Nanobody variants against the MAGE domain of melanoma-associated antigen 11

The target is the MAGE domain of human melanoma-associated antigen 11.

Target sequence: LHDKIIDLVHLLLRKYRVKGLITKAEMLGSVIKNYEDYFPEIFREASVCMQLLFGIDVKEVDPTSHSYVLVTSLNLSYDGIQCNEQSMPKSGLLIIVLGVIFMEGNCIPEEVMWEVLSIMGVYAGREHFLFGEPKRLLTQNWVQEKYLVYRQVPGTDPACYEFLWGPRAHAETSKMKVLEYIANANGRDPTSYPSLYEDA

Starting nanobody (VHH), numbered sequentially along the chain: DVQLVESGGGLVQPGGSLRLSCAASGFTDSILIMGWFRQAPGKEREFIGSINANSGNTFYAVSEKGRFTISRDNSKNTLYLQMNSLRPEDTAVYYCAALVDLRRRVRLYWGQGTLVTVSS

Predicted starting complex, target first:
Amino acid sequence: LHDKIIDLVHLLLRKYRVKGLITKAEMLGSVIKNYEDYFPEIFREASVCMQLLFGIDVKEVDPTSHSYVLVTSLNLSYDGIQCNEQSMPKSGLLIIVLGVIFMEGNCIPEEVMWEVLSIMGVYAGREHFLFGEPKRLLTQNWVQEKYLVYRQVPGTDPACYEFLWGPRAHAETSKMKVLEYIANANGRDPTSYPSLYEDA
Amino acid sequence: DVQLVESGGGLVQPGGSLRLSCAASGFTDSILIMGWFRQAPGKEREFIGSINANSGNTFYAVSEKGRFTISRDNSKNTLYLQMNSLRPEDTAVYYCAALVDLRRRVRLYWGQGTLVTVSS
Repeated sequence: LHDKIIDLVHLLLRKYRVKGLITKAEMLGSVIKNYEDYFPEIFREASVCMQLLFGIDVKEVDPTSHSYVLVTSLNLSYDGIQCNEQSMPKSGLLIIVLGVIFMEGNCIPEEVMWEVLSIMGVYAGREHFLFGEPKRLLTQNWVQEKYLVYRQVPGTDPACYEFLWGPRAHAETSKMKVLEYIANANGRDPTSYPSLYEDA
Repeated sequence: DVQLVESGGGLVQPGGSLRLSCAASGFTDSILIMGWFRQAPGKEREFIGSINANSGNTFYAVSEKGRFTISRDNSKNTLYLQMNSLRPEDTAVYYCAALVDLRRRVRLYWGQGTLVTVSS
């Protein structure tokens, strides 16, 4: 069953890259075969992986034909794919980083960001098998894409830095949408995050 | 405040199994994620894995390769680490951590650690 979930995720990623639709019939015929009774569970788990790891929503566009489209979560215009060199979509982590900044009061010291991300196995000084070099991703790539602001805290010696939402993040999404996405992907009601709800 | 207390560490032979526990108390309803880390002598603290406090979704470091299992007893606010097929390289102090939402602030809390020694 686990192998079928992985196989389905690979199929969904391939369809995402070519901007194609996918049907239930195609998923059953290509990947799931002989496991048809398990399709609801396999599809649900694969859809969760697409959201949490890659920031891709699997949305039904035609209930009668069971057709699905694969879109970046929160309709972000960037997914982190730079070429077809097997780079993976990275907007799942971006959404988490945006949410962490919001939870910390809209500005987070870099040190605190790395501490929080460490509980997910993401470290500034270590290569990550899905995200590459996280320090470069957060402090350079996403700053260049205008999703984050990375700036020196005035008057610090040695220099300390902080992260904020960049203008592209504000233009493409909102704090409420990020909170709702994180809560839904984790199976939690947004109102169970009272500190975040007060800001929104 | 959240307080975390690890237990279950000790001496075990190679190939053995051990179950660690982490009891959480305090503002436990504000816990977002709990996780396990370890620190071997002379090395940096290393992430093992984590569990989402609500959904129960788990995430593991690649280095674990399926030997360790994280679970949580919601009724007792207790996090578990089941370690199987232990090796001398697994000798370390094992730490529990909790990521907590404290009204406009996210903070990571640590337990005191429990020592696991794997040797014949």

Nothing is measured in a laboratory: all structures are predicted, and each effect is judged from a computed score for the interface.

1. The first variant, S30Y + S55N, changes a serine in CDR1 and another in CDR2 of the starting binder, which has no reliable placement on the target. Predicted binding is improved, and the variant becomes the baseline. Binder Asn55 hydrogen-bonds to the backbone of target Ala185 and rests against target Asn186, while binder Tyr30 makes no consistent contact. The new amide may help to locate CDR2, although neither edit is tested alone.

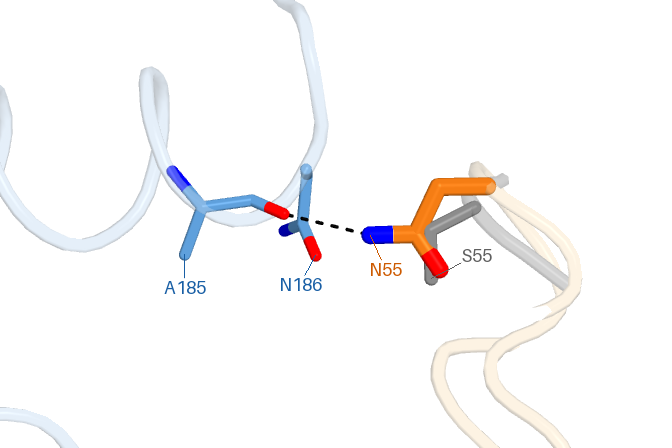
The S55N edit beside target Ala185 and Asn186, with the old side chain in gray, the new one in orange and target residues in blue. Dashes in these pictures mark polar contacts in a single prediction; the description keeps to bonds found in a majority of the models.

2. L99Y + R104M alters CDR3, where Leu99 lies against target Val116 and Ile119. Binder Arg104 hydrogen-bonds to the backbone of target Phe102 and Met103, contacts target Leu196 and forms a salt bridge with target Asp199. The predicted effect is strongly negative, and the baseline stays. The variant has no dependable pose. Methionine cannot reproduce the polar bonds of arginine, and tyrosine may be too large for the leucine site, so either edit could be responsible.

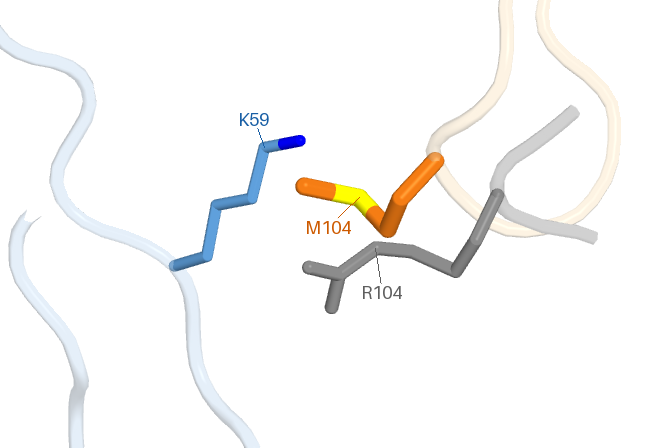
The R104M edit with target Lys59, the earlier binder superimposed on the variant's pose.

3. N52G removes a CDR2 side chain that hydrogen-bonds to target Asn186. The variant is inferior by the score and is set aside. Gly52 has no consistent contact, and the binder also loses the hydrogen bonds from Asn54 to target Arg188 and from Arg104 to target Phe102. New CDR1 contacts with target Arg188 and Pro194 apparently do not compensate. A small polar side chain here probably helps to keep the loop aligned.

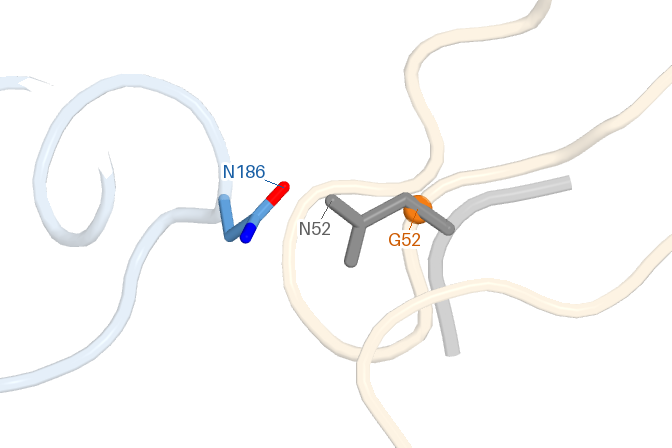
The N52G edit with target Asn186.

4. F59Y adds a hydroxyl to a CDR2 ring that sits against target Leu53 and Met120. Predicted binding is greatly reduced, and Phe59 is retained. The variant cannot be placed with confidence. A plausible explanation is that the hydroxyl would crowd this nonpolar patch or be buried there without a hydrogen-bonding partner.

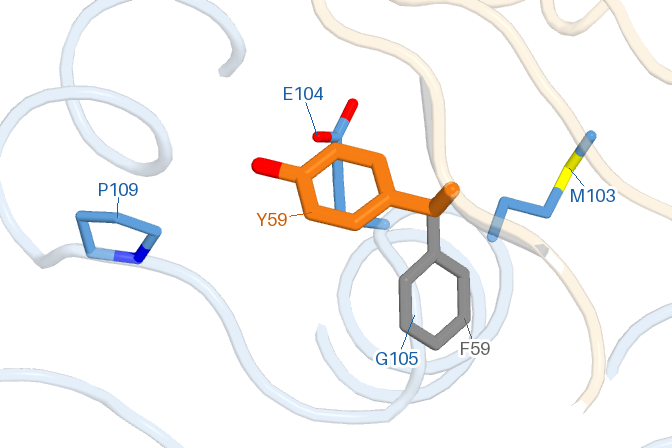
The F59Y edit with target Met103, Glu104, Gly105 and Pro109, the earlier binder overlaid on the variant's pose.

5. N54L + R105Y replaces CDR2 Asn54, which contacts target Asn186 and hydrogen-bonds to target Arg188, and CDR3 Arg105, which only grazes target Met103 and Glu104. By the score this variant is far inferior, and neither edit is kept. No reliable pose emerges. Both edits put more hydrophobic groups beside charged target residues, which may be unfavorable, but their effects cannot be separated.

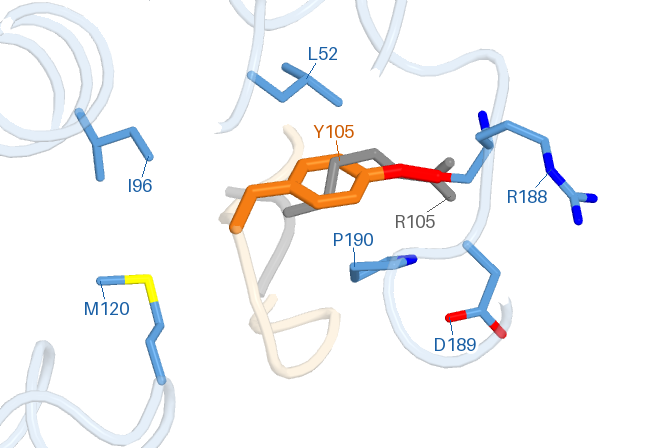
The R105Y edit with target Leu52, Ile96, Met120, Arg188, Asp189 and Pro190, the earlier binder superimposed on the variant's pose.

6. R104I changes only the CDR3 arginine that links target Asp199 to the backbone of target Phe102 and Met103. The predicted effect is large and negative, leaving the baseline as it is. The binder no longer has a well-defined position. A short, branched hydrocarbon offers neither charge nor hydrogen-bond donors, which suggests that these polar interactions anchor the loop.

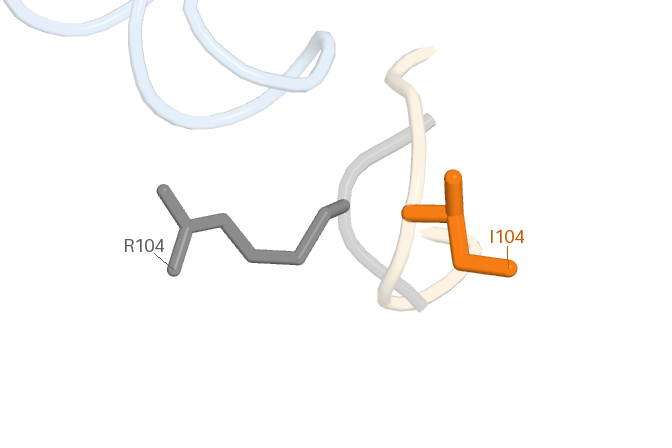
The R104I edit, with the earlier binder overlaid on the variant's pose and no target residue near enough to draw.

7. D101L replaces a CDR3 aspartate in marginal contact with target Met103. Predicted binding is greatly improved, and the edit joins S30Y + S55N in the baseline. Binder Leu101 now packs against that methionine. Leucine resembles aspartate in shape but is nonpolar, so it can probably cover the methionine without the cost of stripping water from a carboxylate.

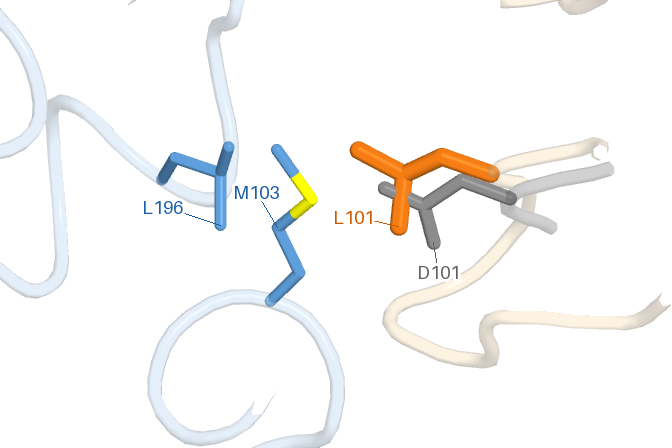
The D101L edit with target Met103 and Leu196.

8. N52S + L108R changes the CDR2 asparagine bonded to target Asn186 and a CDR3 leucine lying against target Glu115 and Ile119. Predicted binding is essentially unchanged, and the edits are not adopted. Binder Ser52 keeps the hydrogen bond to Asn186, while binder Arg108 hydrogen-bonds to target Ser118 and, through its backbone, to target Glu115. Gains may be offset by losses elsewhere, including the packing of binder Phe47 on target Tyr123 and binder Phe59 on target Met120.

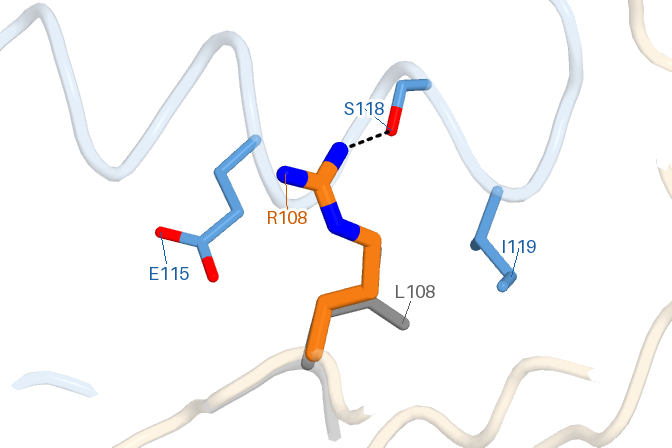
The L108R edit with target Glu115, Ser118 and Ile119.

9. N54E + N57V lies within CDR2, where Asn54 hydrogen-bonds to target Arg188 and Asn57 just reaches target Val48. The variant is about level with the baseline, which is retained. Binder Glu54 forms a salt bridge with Arg188, and binder Val57 packs against Val48. Both pairings are chemically suitable, but a salt bridge may be worth little more than the hydrogen bond it replaces.

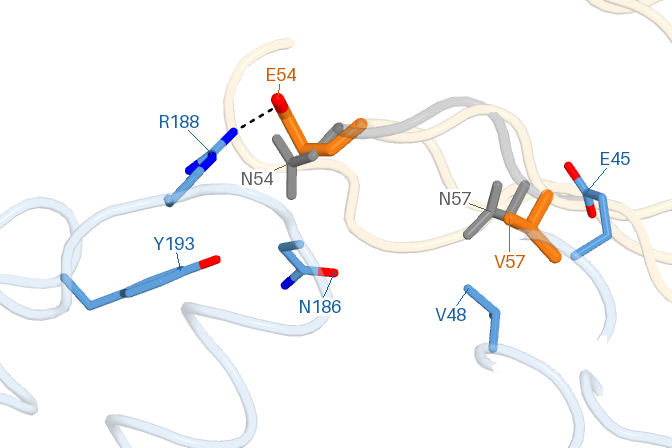
The N54E + N57V edits with target Glu45, Val48, Asn186, Arg188 and Tyr193.

10. L101V + R104L shortens the CDR3 leucine on target Met103 and replaces the arginine that runs along target Ser195 and Leu196 and pairs with target Asp199. Predicted binding is sharply reduced, and both edits are dropped. The modelled pose is too uncertain to assign contacts. Given variant 6, loss of the arginine is probably sufficient, and the effect of valine remains unknown.

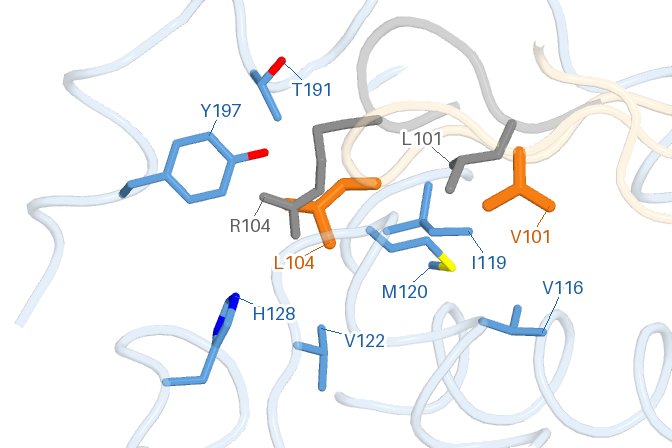
The L101V + R104L edits with target Val116, Ile119, Met120, Val122, His128, Thr191 and Tyr197, the earlier binder superimposed on the variant's pose.

11. L32F enlarges a CDR1 residue that rests on target Met103. The predicted effect is roughly neutral, so Leu32 stays. The ring keeps that contact and extends to target Asn186 and Tyr193, while the hydrogen bond to Asn186 passes from binder Asn52 to binder Asn54. The site appears to have room for a ring without rewarding it.

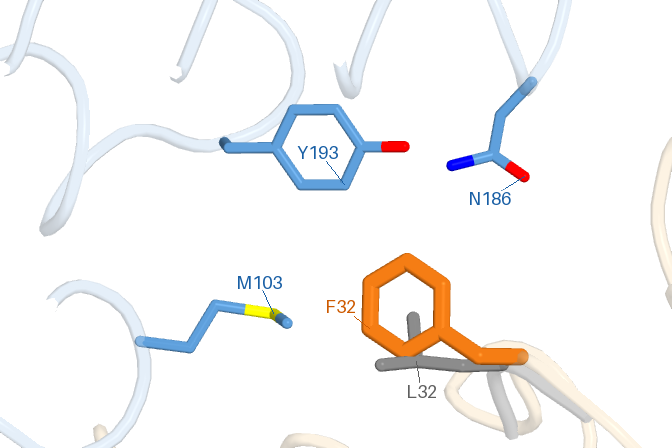
The L32F edit with target Met103, Asn186 and Tyr193.

12. N54G deletes the CDR2 side chain that contacts target Asn186 and hydrogen-bonds to target Arg188. Predicted binding is about the same, and the baseline holds. Gly54 only brushes these residues. Elsewhere, binder Asn57 gains contact with target Val48 and binder Phe47 loses its packing on target Tyr123, among other shifts. The bond to Arg188 therefore seems dispensable.

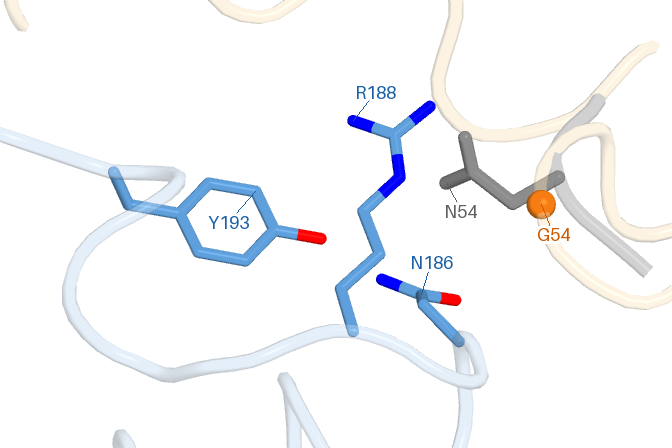
The N54G edit with target Asn186, Arg188 and Tyr193.

13. L32F + F59I alters the CDR1 leucine on target Met103 and the CDR2 phenylalanine on target Leu53 and Met120. The variant is neither clearly superior nor inferior by the score, and it is not carried forward. Binder Phe32 contacts target Met103 and Tyr193, whereas binder Ile59 has no stable partner. Unless Phe32 compensates, the ring at position 59 contributes little, which points to the added hydroxyl as the likely problem in variant 4.

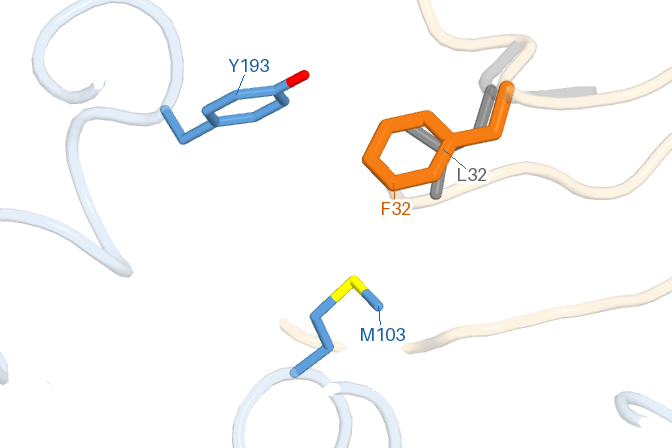
The L32F edit with target Met103 and Tyr193.

14. R104M, now on its own, replaces the CDR3 arginine bonded to target Asp199 and to the backbone of target Phe102 and Met103. The predicted effect is strongly negative, and Arg104 remains. No trustworthy pose is found. Methionine is long and flexible yet fares as poorly as isoleucine, so the site probably needs the charged, hydrogen-bonding tip of arginine as well as its reach.

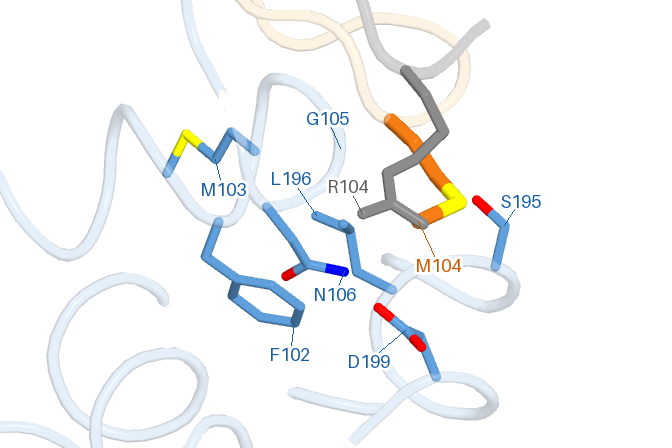
The R104M edit with target Phe102, Met103, Gly105, Asn106, Ser195, Leu196 and Asp199.

15. N52F + L101G replaces the CDR2 hydrogen-bond partner of target Asn186 and the CDR3 leucine covering target Met103. Predicted binding is reduced, and the variant is discarded. Binder Phe52 lies against target Leu52 and Ala185, Gly101 scarcely reaches the methionine, and framework Phe47 loses its contacts with target Tyr123. The lost hydrogen bond and the lost leucine packing could each contribute, consistent with variants 3 and 7.

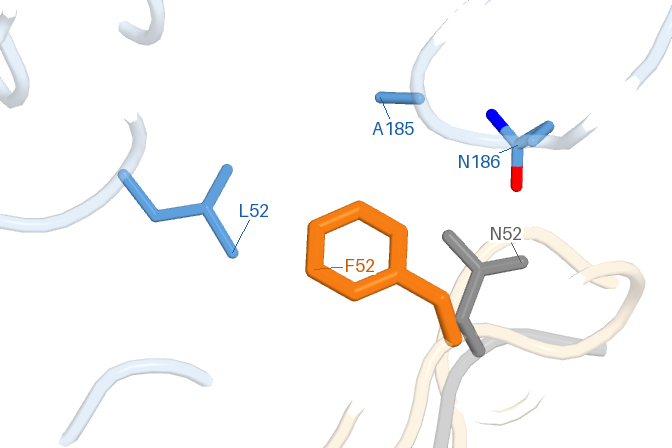
The N52F edit with target Leu52, Ala185 and Asn186.

16. N52Q + L99D lengthens the CDR2 amide bonded to target Asn186 and replaces the CDR3 leucine on target Val116 and Ile119. The score places this variant far below the baseline, which stands. Its position on the target is unresolved. A carboxylate against these aliphatic side chains is a likely cause, although the longer amide may also fit poorly.

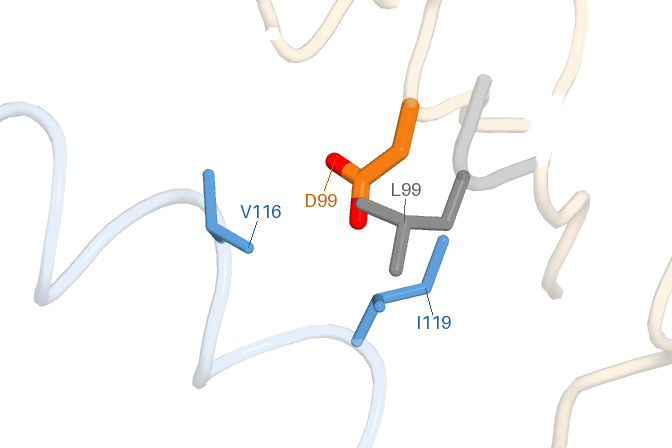
The L99D edit with target Val116 and Ile119.

17. N54G + N55S changes adjacent CDR2 residues: Asn54 hydrogen-bonds to target Arg188, and Asn55 to the backbone of target Ala185. The predicted effect is positive, and both edits enter the baseline. Binder Gly54 makes only slight contact, while Ser55, the starting residue restored, packs against target Asn186 and forms a backbone-to-backbone hydrogen bond with it. Because N54G alone is neutral, the serine appears to make the difference in this background. The smaller pair may let the turn settle closer to the target.

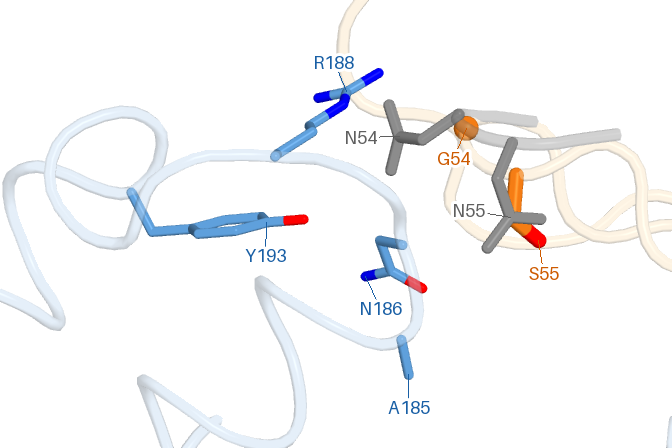
The N54G + N55S edits with target Ala185, Asn186, Arg188 and Tyr193.

18. L32F is applied to the new baseline, in which CDR1 Leu32 still rests on target Met103. Predicted binding is practically unchanged, and the edit is left out. The ring again adds contacts with target Asn186 and Tyr193, but binder Ser55 loses its hydrogen bond and packing with Asn186. CDR1 and CDR2 may be competing for the same target residue.

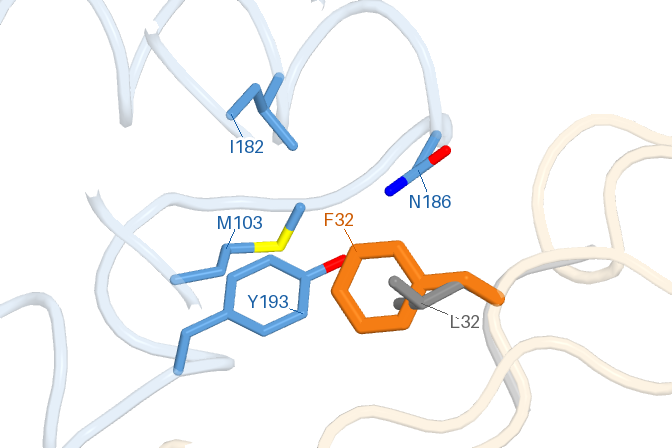
The L32F edit with target Met103, Ile182, Asn186 and Tyr193.

The best design is variant 17, which differs from the start by S30Y + N54G + D101L. It is far superior to the starting nanobody by the score, and its interface is predicted with moderate confidence.

Final sequence: DVQLVESGGGLVQPGGSLRLSCAASGFTDYILIMGWFRQAPGKEREFIGSINAGSGNTFYAVSEKGRFTISRDNSKNTLYLQMNSLRPEDTAVYYCAALVLLRRRVRLYWGQGTLVTVSS

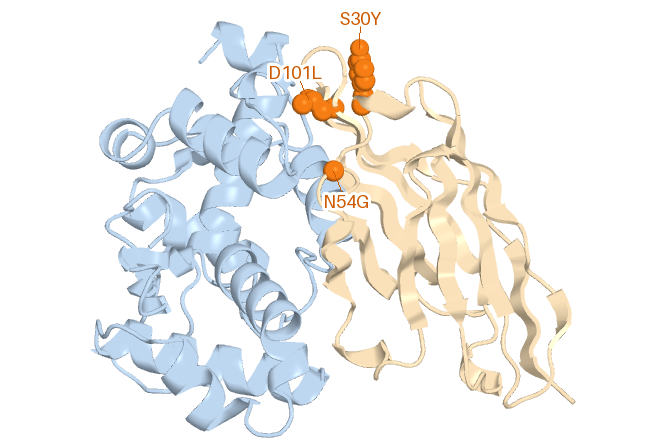
The whole final complex, with the target in pale blue, the binder in pale orange and side chains that differ from the start as orange spheres.

The predictions favor a binder anchored through CDR3. The clearest requirement is binder Arg104, which pairs with target Asp199 and hydrogen-bonds to the backbone of target Phe102. Nearby, leucine at binder position 101 suits target Met103 much better than aspartate does. Binder Leu99 covers target Val116 and Ile119 and probably needs to stay aliphatic, although it is only changed in paired edits. The final model also has binder Arg105 and Arg107 paired with target Glu104, framework Phe37 and Phe47 against target Ile119, and framework Glu44 paired with target Arg126, but no variant tests these individually.

In CDR2, the predictions favor small residues around target Asn186: a short hydrogen-bonding side chain at position 52 (asparagine, or apparently serine), and Gly54 together with Ser55. Binder position 59 accepts phenylalanine or, alongside Phe32, isoleucine. The edits to avoid are hydrophobic replacements of Arg104, tyrosine at 59, glycine at 52 and, less certainly, a charge at 99. Extra contacts from a larger residue at binder position 32, or a salt bridge from position 54, bring no evident gain in predicted binding.